# Nanobody design against a PemK/MazF family toxin

The target was a type II toxin-antitoxin system PemK/MazF family toxin from Alphaproteobacteria.

Target sequence: MTFEPFDVVVLPFPYSDRLAEKRRPALVVSAAGMGASLERLWVAMITTDRDRRLFGDASIGDPDAAGLPAASIIRASKIATIELTHVVRRAGRLATADQDAARLALKACAGF

Starting nanobody, numbered sequentially along the chain: EVQLVESGGGLVQAGGSLRLSCVASGISIRYDIMAWYRQPPGNERDWVATILLDLTSYADSVKGRFTVSRDNAKNTLYLQMNSLEPEDTATYYCWDYSNAIWGQGTLVTVSS

Predicted structure:
Amino acid sequence: MTFEPFDVVVLPFPYSDRLAEKRRPALVVSAAGMGASLERLWVAMITTDRDRRLFGDASIGDPDAAGLPAASIIRASKIATIELTHVVRRAGRLATADQDAARLALKACAGF
Amino acid sequence: EVQLVESGGGLVQAGGSLRLSCVASGISIRYDIMAWYRQPPGNERDWVATILLDLTSYADSVKGRFTVSRDNAKNTLYLQMNSLEPEDTATYYCWDYSNAIWGQGTLVTVSS
């Protein structure tokens, strides 16, 4: 299965504040060729925690397109590498305006 | 309390220019992902432009005519609109992607 940048996937997100690896949505931010070559993805955290605001946080304007049942935030500052075998499913894809916001946030966080 | 207040809308003839302002209070928008949207009469809200730090992105329909900018000292987001066309007639809203907050809007009417 091939994933494109700005796909929303469900997976156990590593490197949380706790050792618990709960299944949660995440945003694919790596090129499709990385998955095909290395069987890995880079993903950004998606969270519903509105009380914590971090640089690079972008609220998702169209959660239905993303396959998300609740108001959610892309946390561009929280990136992880995951193995393709850990992806549970593809939930959706960001709408165009949300892709643009995420792109700007990722560039700013990465320093490009 | 966090508020976004737009101003600068009005009636302008085709070919004219306007500058919209969005003043934020209760938060600093310096590091926020900020956007302009517009809602033409009887239509859905459309994305116009997004800014984070020095990074900008524009809808194709406004590229080259509209410029988004920010004055951090005044905690204000701007939209400079040049070469206005009747199709630009809409209520313009500022949106803070980081905090998921809309302004109340400012009406721009472009007459032929």

All structures and outcomes here come from computed predictions of the interface, with no affinities measured.

## CDR3 beside the target's loop and strand

The first variant carried A100Y in the binder's CDR3, where alanine only grazed the target's S59. It ranked far worse than the starting design, which remained the baseline. No reliable binding pose emerged. A plausible inference is that this position had too little room for an aromatic ring.

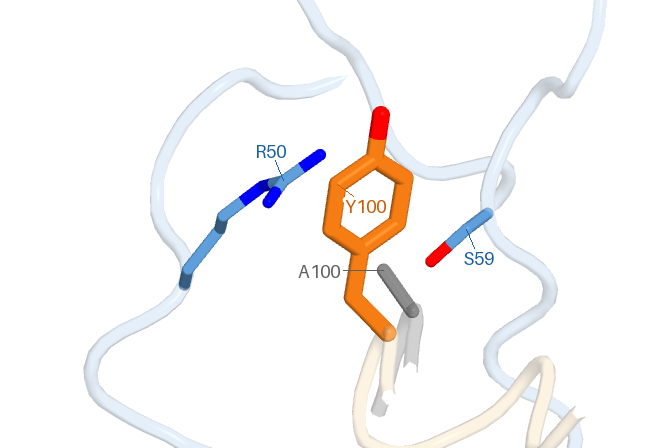
A100Y near the target's R50 and S59, with the old side chain in gray, the new one in orange and target residues in blue. Here and below, any dashes link polar atoms that lie close in one sampled model; the text follows the consensus of the predictions, so the two can differ.

Also in CDR3, S98T replaced a serine that hydrogen-bonded to the backbone of the target's D57. Predicted affinity was higher, and the variant became the baseline. Threonine kept that bond, although the binder's Y97 lost its packing against the target's A58. The contacts showed no clear gain, but threonine's extra methyl group may have steadied the loop while preserving the hydroxyl.

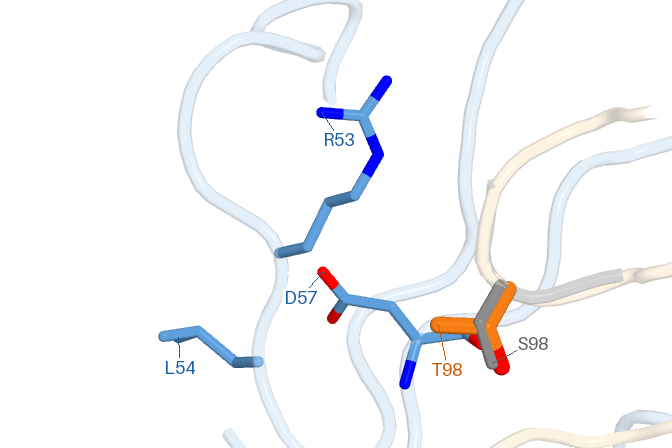
S98T with the target's R53, L54 and D57.

The binder's N99 made a backbone hydrogen bond with the target's R50, and both hydrogen-bonded to and lay against its R53. The substitution N99R ranked far better and was carried forward. Arginine made only slight contact with the target's R50, R53 and S59, while the binder's T98 gained packing against target D57. A small shift of the loop might have contributed, but the contacts did not explain so large a gain from placing a positive charge near two others.

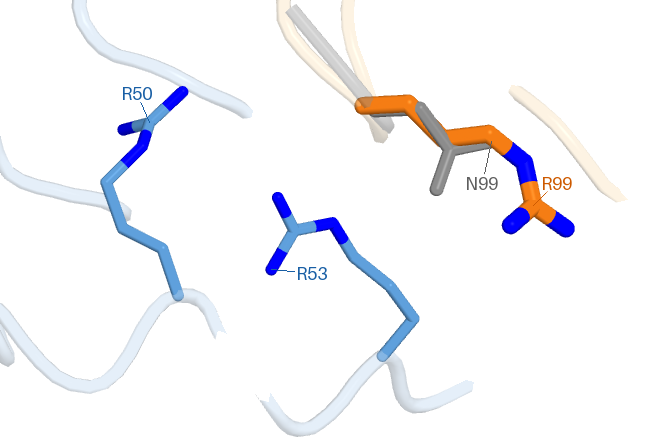
N99R alongside the target's R50 and R53.

On this baseline, the binder's A100 lightly touched the target's R50 and S59. Changing it to valine, A100V, was expected to hurt greatly and was not kept. Valine just reached target S59, and the binder's T98 lost both a backbone hydrogen bond with target R53 and its packing on target D57. As with tyrosine, added bulk here probably disturbed the fit of CDR3.

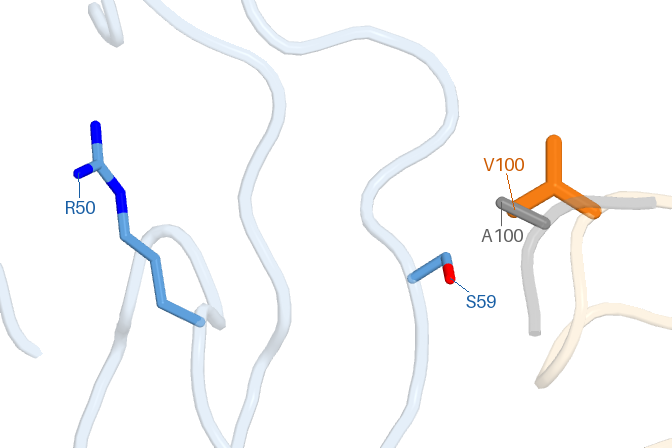
A100V in relation to the target's R50 and S59.

## CDR2 at the target's F55

L53Q altered a CDR2 leucine that rested against the target's F55. Predicted affinity was much lower, so leucine stayed. Glutamine still lay against the ring, but a polar amide is generally a poorer partner for phenylalanine than a hydrocarbon side chain. The contact probably depended on hydrophobic character as well as proximity.

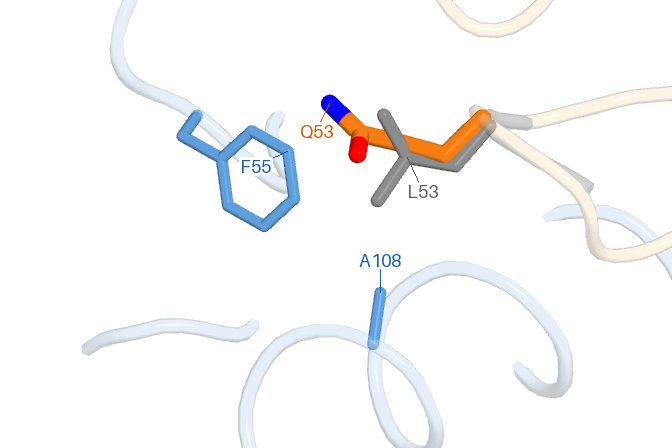
L53Q with the target's F55 and A108.

## CDR3 between strand and helix

The next substitution was Y97I. The binder's Y97 formed backbone hydrogen bonds with the target's strand residue S59 and packed against target S59 and A101. It also hydrogen-bonded to the target's helix, through the backbone of A97 and D98 and the side chain of D98. The variant ranked worse and was set aside. Isoleucine kept the backbone bonds to the strand and packed against target A58, S59 and A101, but the bonds to the helix disappeared. Hydrophobic packing apparently could not replace them.

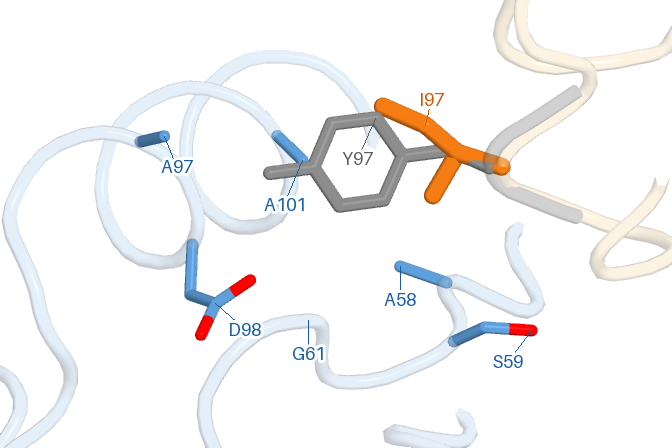
Y97I among the target's A58, S59, A97, D98 and A101.

Y97F removed only the hydroxyl from the same tyrosine, which had linked the target's S59 to its helix. The result was lower predicted affinity, and the baseline was unchanged. Phenylalanine retained the backbone bonds to target S59 and packed against target A97 and A101, and the binder's I33 also came against A101. Again the hydrogen bonds to the helix were missing. Because the ring remained, this comparison pointed most directly to the value of the hydroxyl.

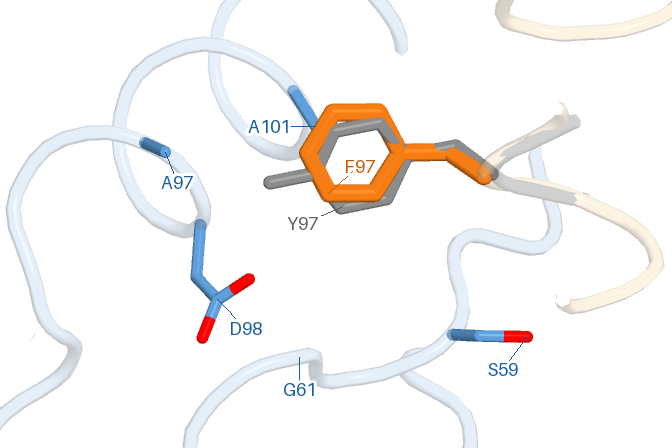
Y97F beside the target's S59, A97, D98 and A101.

In the baseline, the binder's T98 made backbone hydrogen bonds with the target's R53 and S59, packed against its R53 and D57, and bonded to the D57 backbone. With T98Q the design ranked far worse, and threonine was retained. Glutamine still touched target D57 but bonded to the backbone of target L54 instead. The binder's Y97 lost its packing on target S59 and its bond to the side chain of target D98. The binder's R99 also came close to the like-charged target R53, and a new contact between binder I33 and target A101 did not compensate. The longer side chain probably displaced a loop that serine and threonine could both fit into.

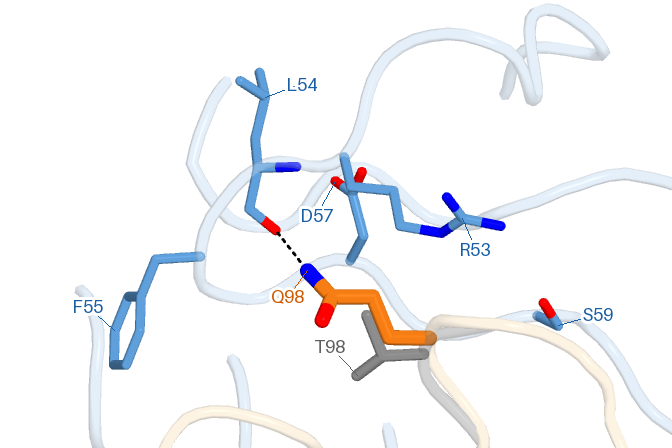
T98Q with the target's R53, L54, F55, D57 and S59.

Y97N put a short polar residue in place of the binder tyrosine that spanned the target's S59, A97, D98 and A101. This was expected to hurt badly and was dropped. Asparagine bonded to and packed against target S59 but lost the helix contacts, and the binder's T98 no longer packed on target D57. Polarity without reach seemed insufficient. Unlike isoleucine and phenylalanine, asparagine also gave up the packing on target A101, which may account for its larger penalty.

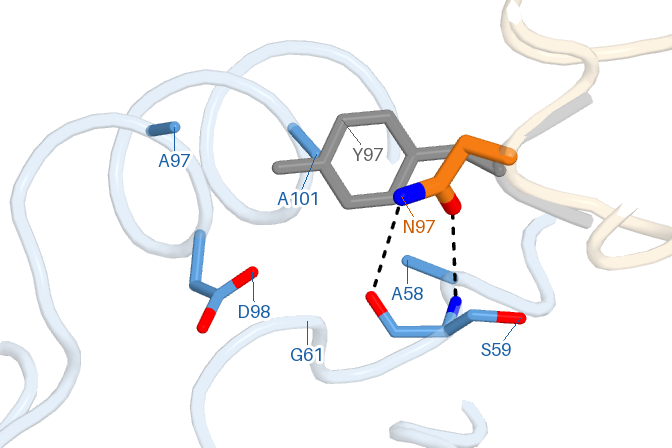
Y97N near the target's S59, A97, D98 and A101.

R99E reversed the charge of the binder arginine that brushed the target's R50, R53 and S59. Predicted affinity fell sharply, leaving the baseline as it was. The complex could not be modelled with confidence. Attraction to the target's two arginines would have suggested the opposite result, so these neighbors did not explain the preference at this position.

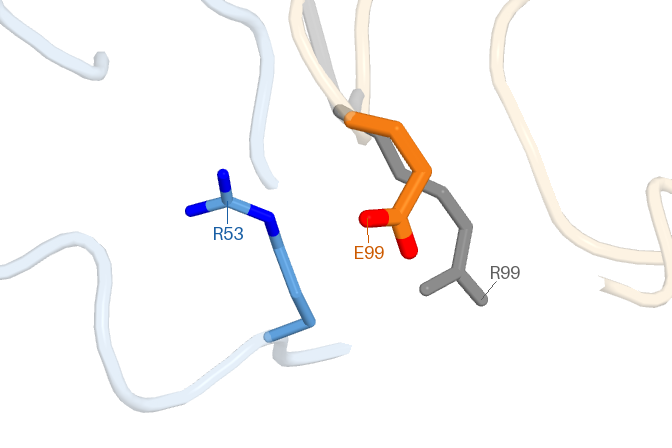
R99E next to the target's R53.

## CDR2 and CDR3 along the helix

In CDR2, T50R exchanged a threonine that packed against the target's helix residue L104. The variant ranked far below the baseline and was discarded. It gave no dependable pose. A long, charged side chain was probably hard to accommodate where a compact one had met a hydrophobic surface.

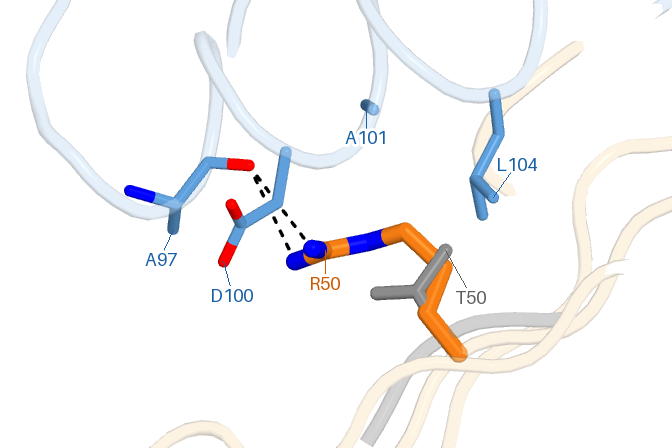
T50R facing the target's A97, D100, A101 and L104.

Y97W enlarged the CDR3 ring that lay on the target's S59 and A101 and bonded to its A97 and D98. Much lower predicted affinity meant that tyrosine stayed. The prediction settled on no convincing pose. Tryptophan is bulkier and holds its hydrogen-bond donor in a different place, so it may have matched neither the space nor the polar partners.

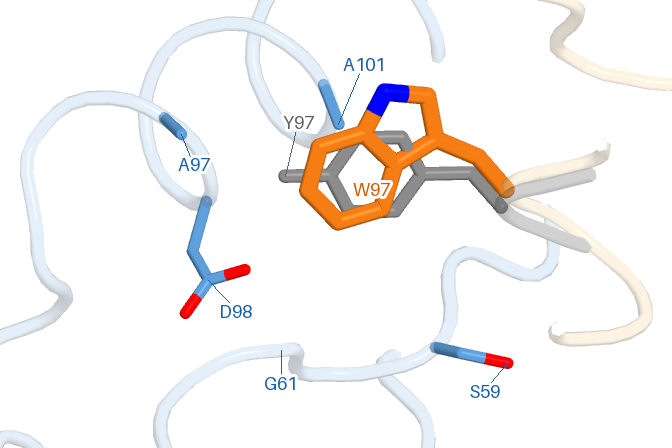
Y97W with the target's S59, A97, D98 and A101.

The binder's S57, in CDR2, made only glancing contact with the target's D100 and L104. S57F was expected to hurt substantially and was not adopted. The variant could not be placed confidently on the target. A lightly contacting residue need not have empty space beside it, and the ring may have crowded the helix.

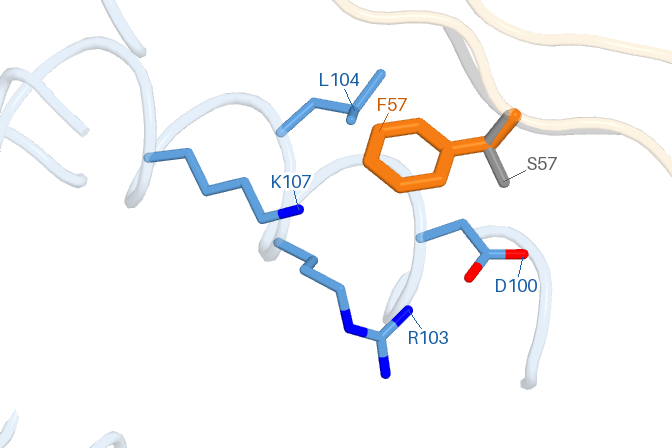
S57F laid onto the earlier design's pose, with the target's D100, R103, L104 and K107.

L52I swapped one isomer for another at a CDR2 position that packed against the target's L104, A105 and A108. It ranked far worse, and the baseline kept leucine. Isoleucine still met target L104 and A108 but touched F55 in place of A105, while the binder's S57 gained packing on L104. Branching closer to the backbone probably spoiled the fit to the helix, although so large a penalty was not obvious from the contacts.

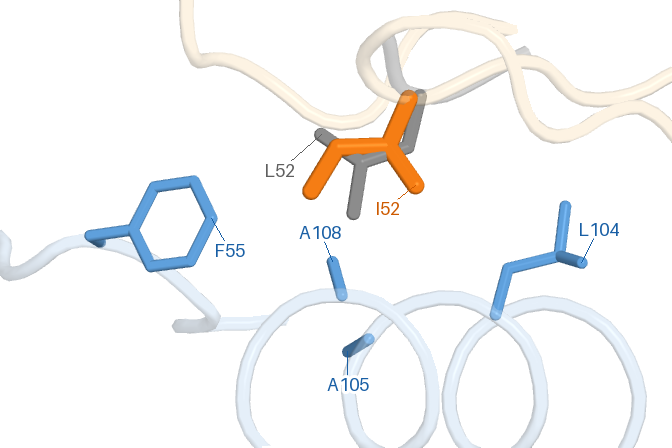
L52I among the target's F55, L104, A105 and A108.

T50Y introduced an aromatic ring where the binder's threonine sat against the target's L104. Predicted affinity was far lower, and the substitution was left out. Once more there was no trustworthy pose. Since charged arginine and uncharged tyrosine fared alike, size was the likeliest shared problem.

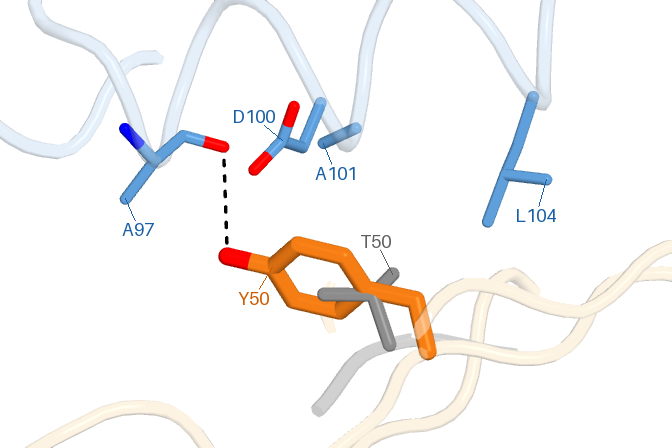
T50Y opposite the target's A97, D100, A101 and L104.

S57G removed the binder side chain that skimmed the target's D100 and L104. This variant ranked better and became the baseline. Glycine lightly touched target D100, R103 and L104, with no substantial new interaction. It may have relieved mild crowding or allowed a more favorable backbone conformation, though the contacts did not establish either.

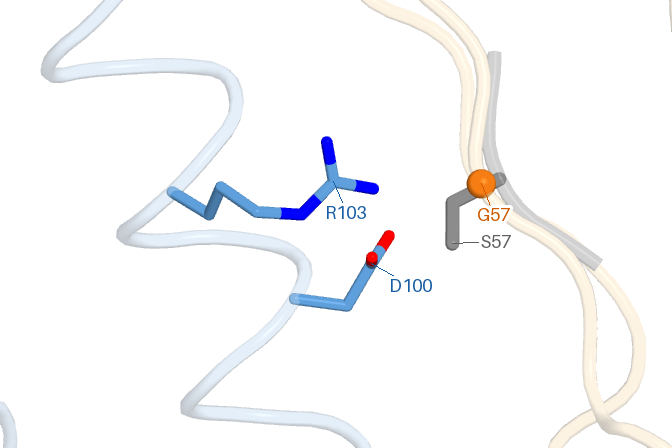
S57G near the target's D100 and R103.

G57R then placed a long side chain on that binder position, where glycine had just reached the target's D100, R103 and L104. It was expected to hurt considerably, so glycine remained. Arginine packed against all three and formed a salt bridge with target D100. However, it also sat near the positive target R103, and the binder's Y97 lost its packing on target S59. Repulsion and bulk probably outweighed the salt bridge, in keeping with a preference for small residues here.

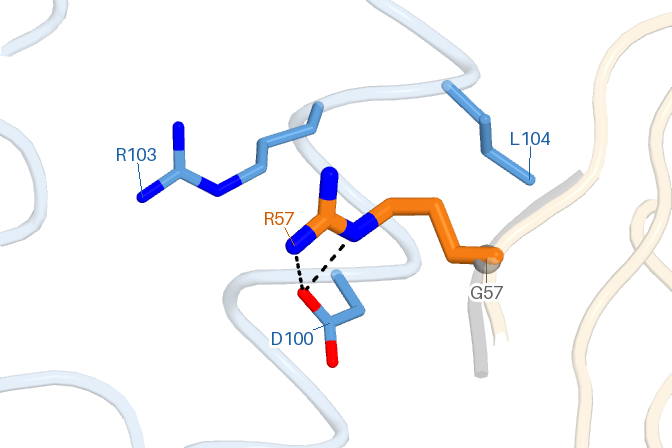
G57R with the target's D100, R103 and L104.

## The complex and the target's preferences

The best design combined S98T, N99R and S57G. It ranked far better than the starting nanobody, and its interface was predicted with confidence.

Final sequence: EVQLVESGGGLVQAGGSLRLSCVASGISIRYDIMAWYRQPPGNERDWVATILLDLTGYADSVKGRFTVSRDNAKNTLYLQMNSLEPEDTATYYCWDYTRAIWGQGTLVTVSS

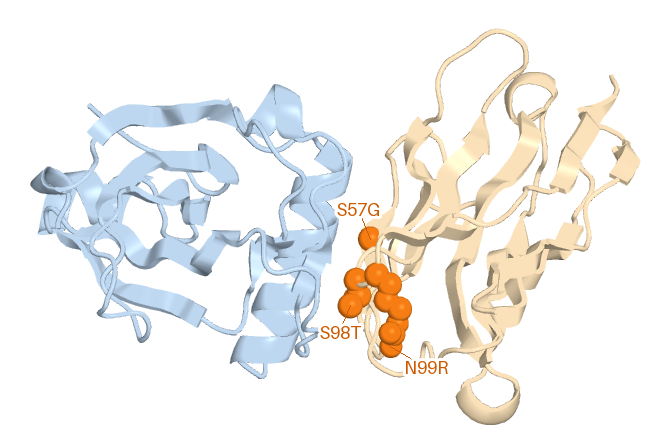
The whole final complex, with the target in pale blue, the binder in pale orange and the side chains that differ from the start as orange spheres.

The predictions favored hydrophobic side chains of the right shape against the target's helix and F55. On the binder, that meant leucine at 52 against target L104, A105 and A108, leucine at 53 against target F55, and compact threonine at 50 against target L104. The binder's Y31, I33, W47 and L55 also packed against the target, but were never varied.

In CDR3, the predictions favored tyrosine at 97, pairing its backbone with target S59 while its hydroxyl reached target A97 and D98. Binder position 98 did best with a short hydroxyl side chain, threonine, bonded to the backbone of target D57. Arginine was preferred at binder position 99, for reasons that stayed unclear.

The predictions also favored keeping the binder small at its lightly contacting positions 57 and 100, with glycine and alanine respectively. They argued against bulk at binder positions 50, 57, 98 and 100, isoleucine at 52, a polar amide at 53, glutamate at 99, and every tested replacement of Y97.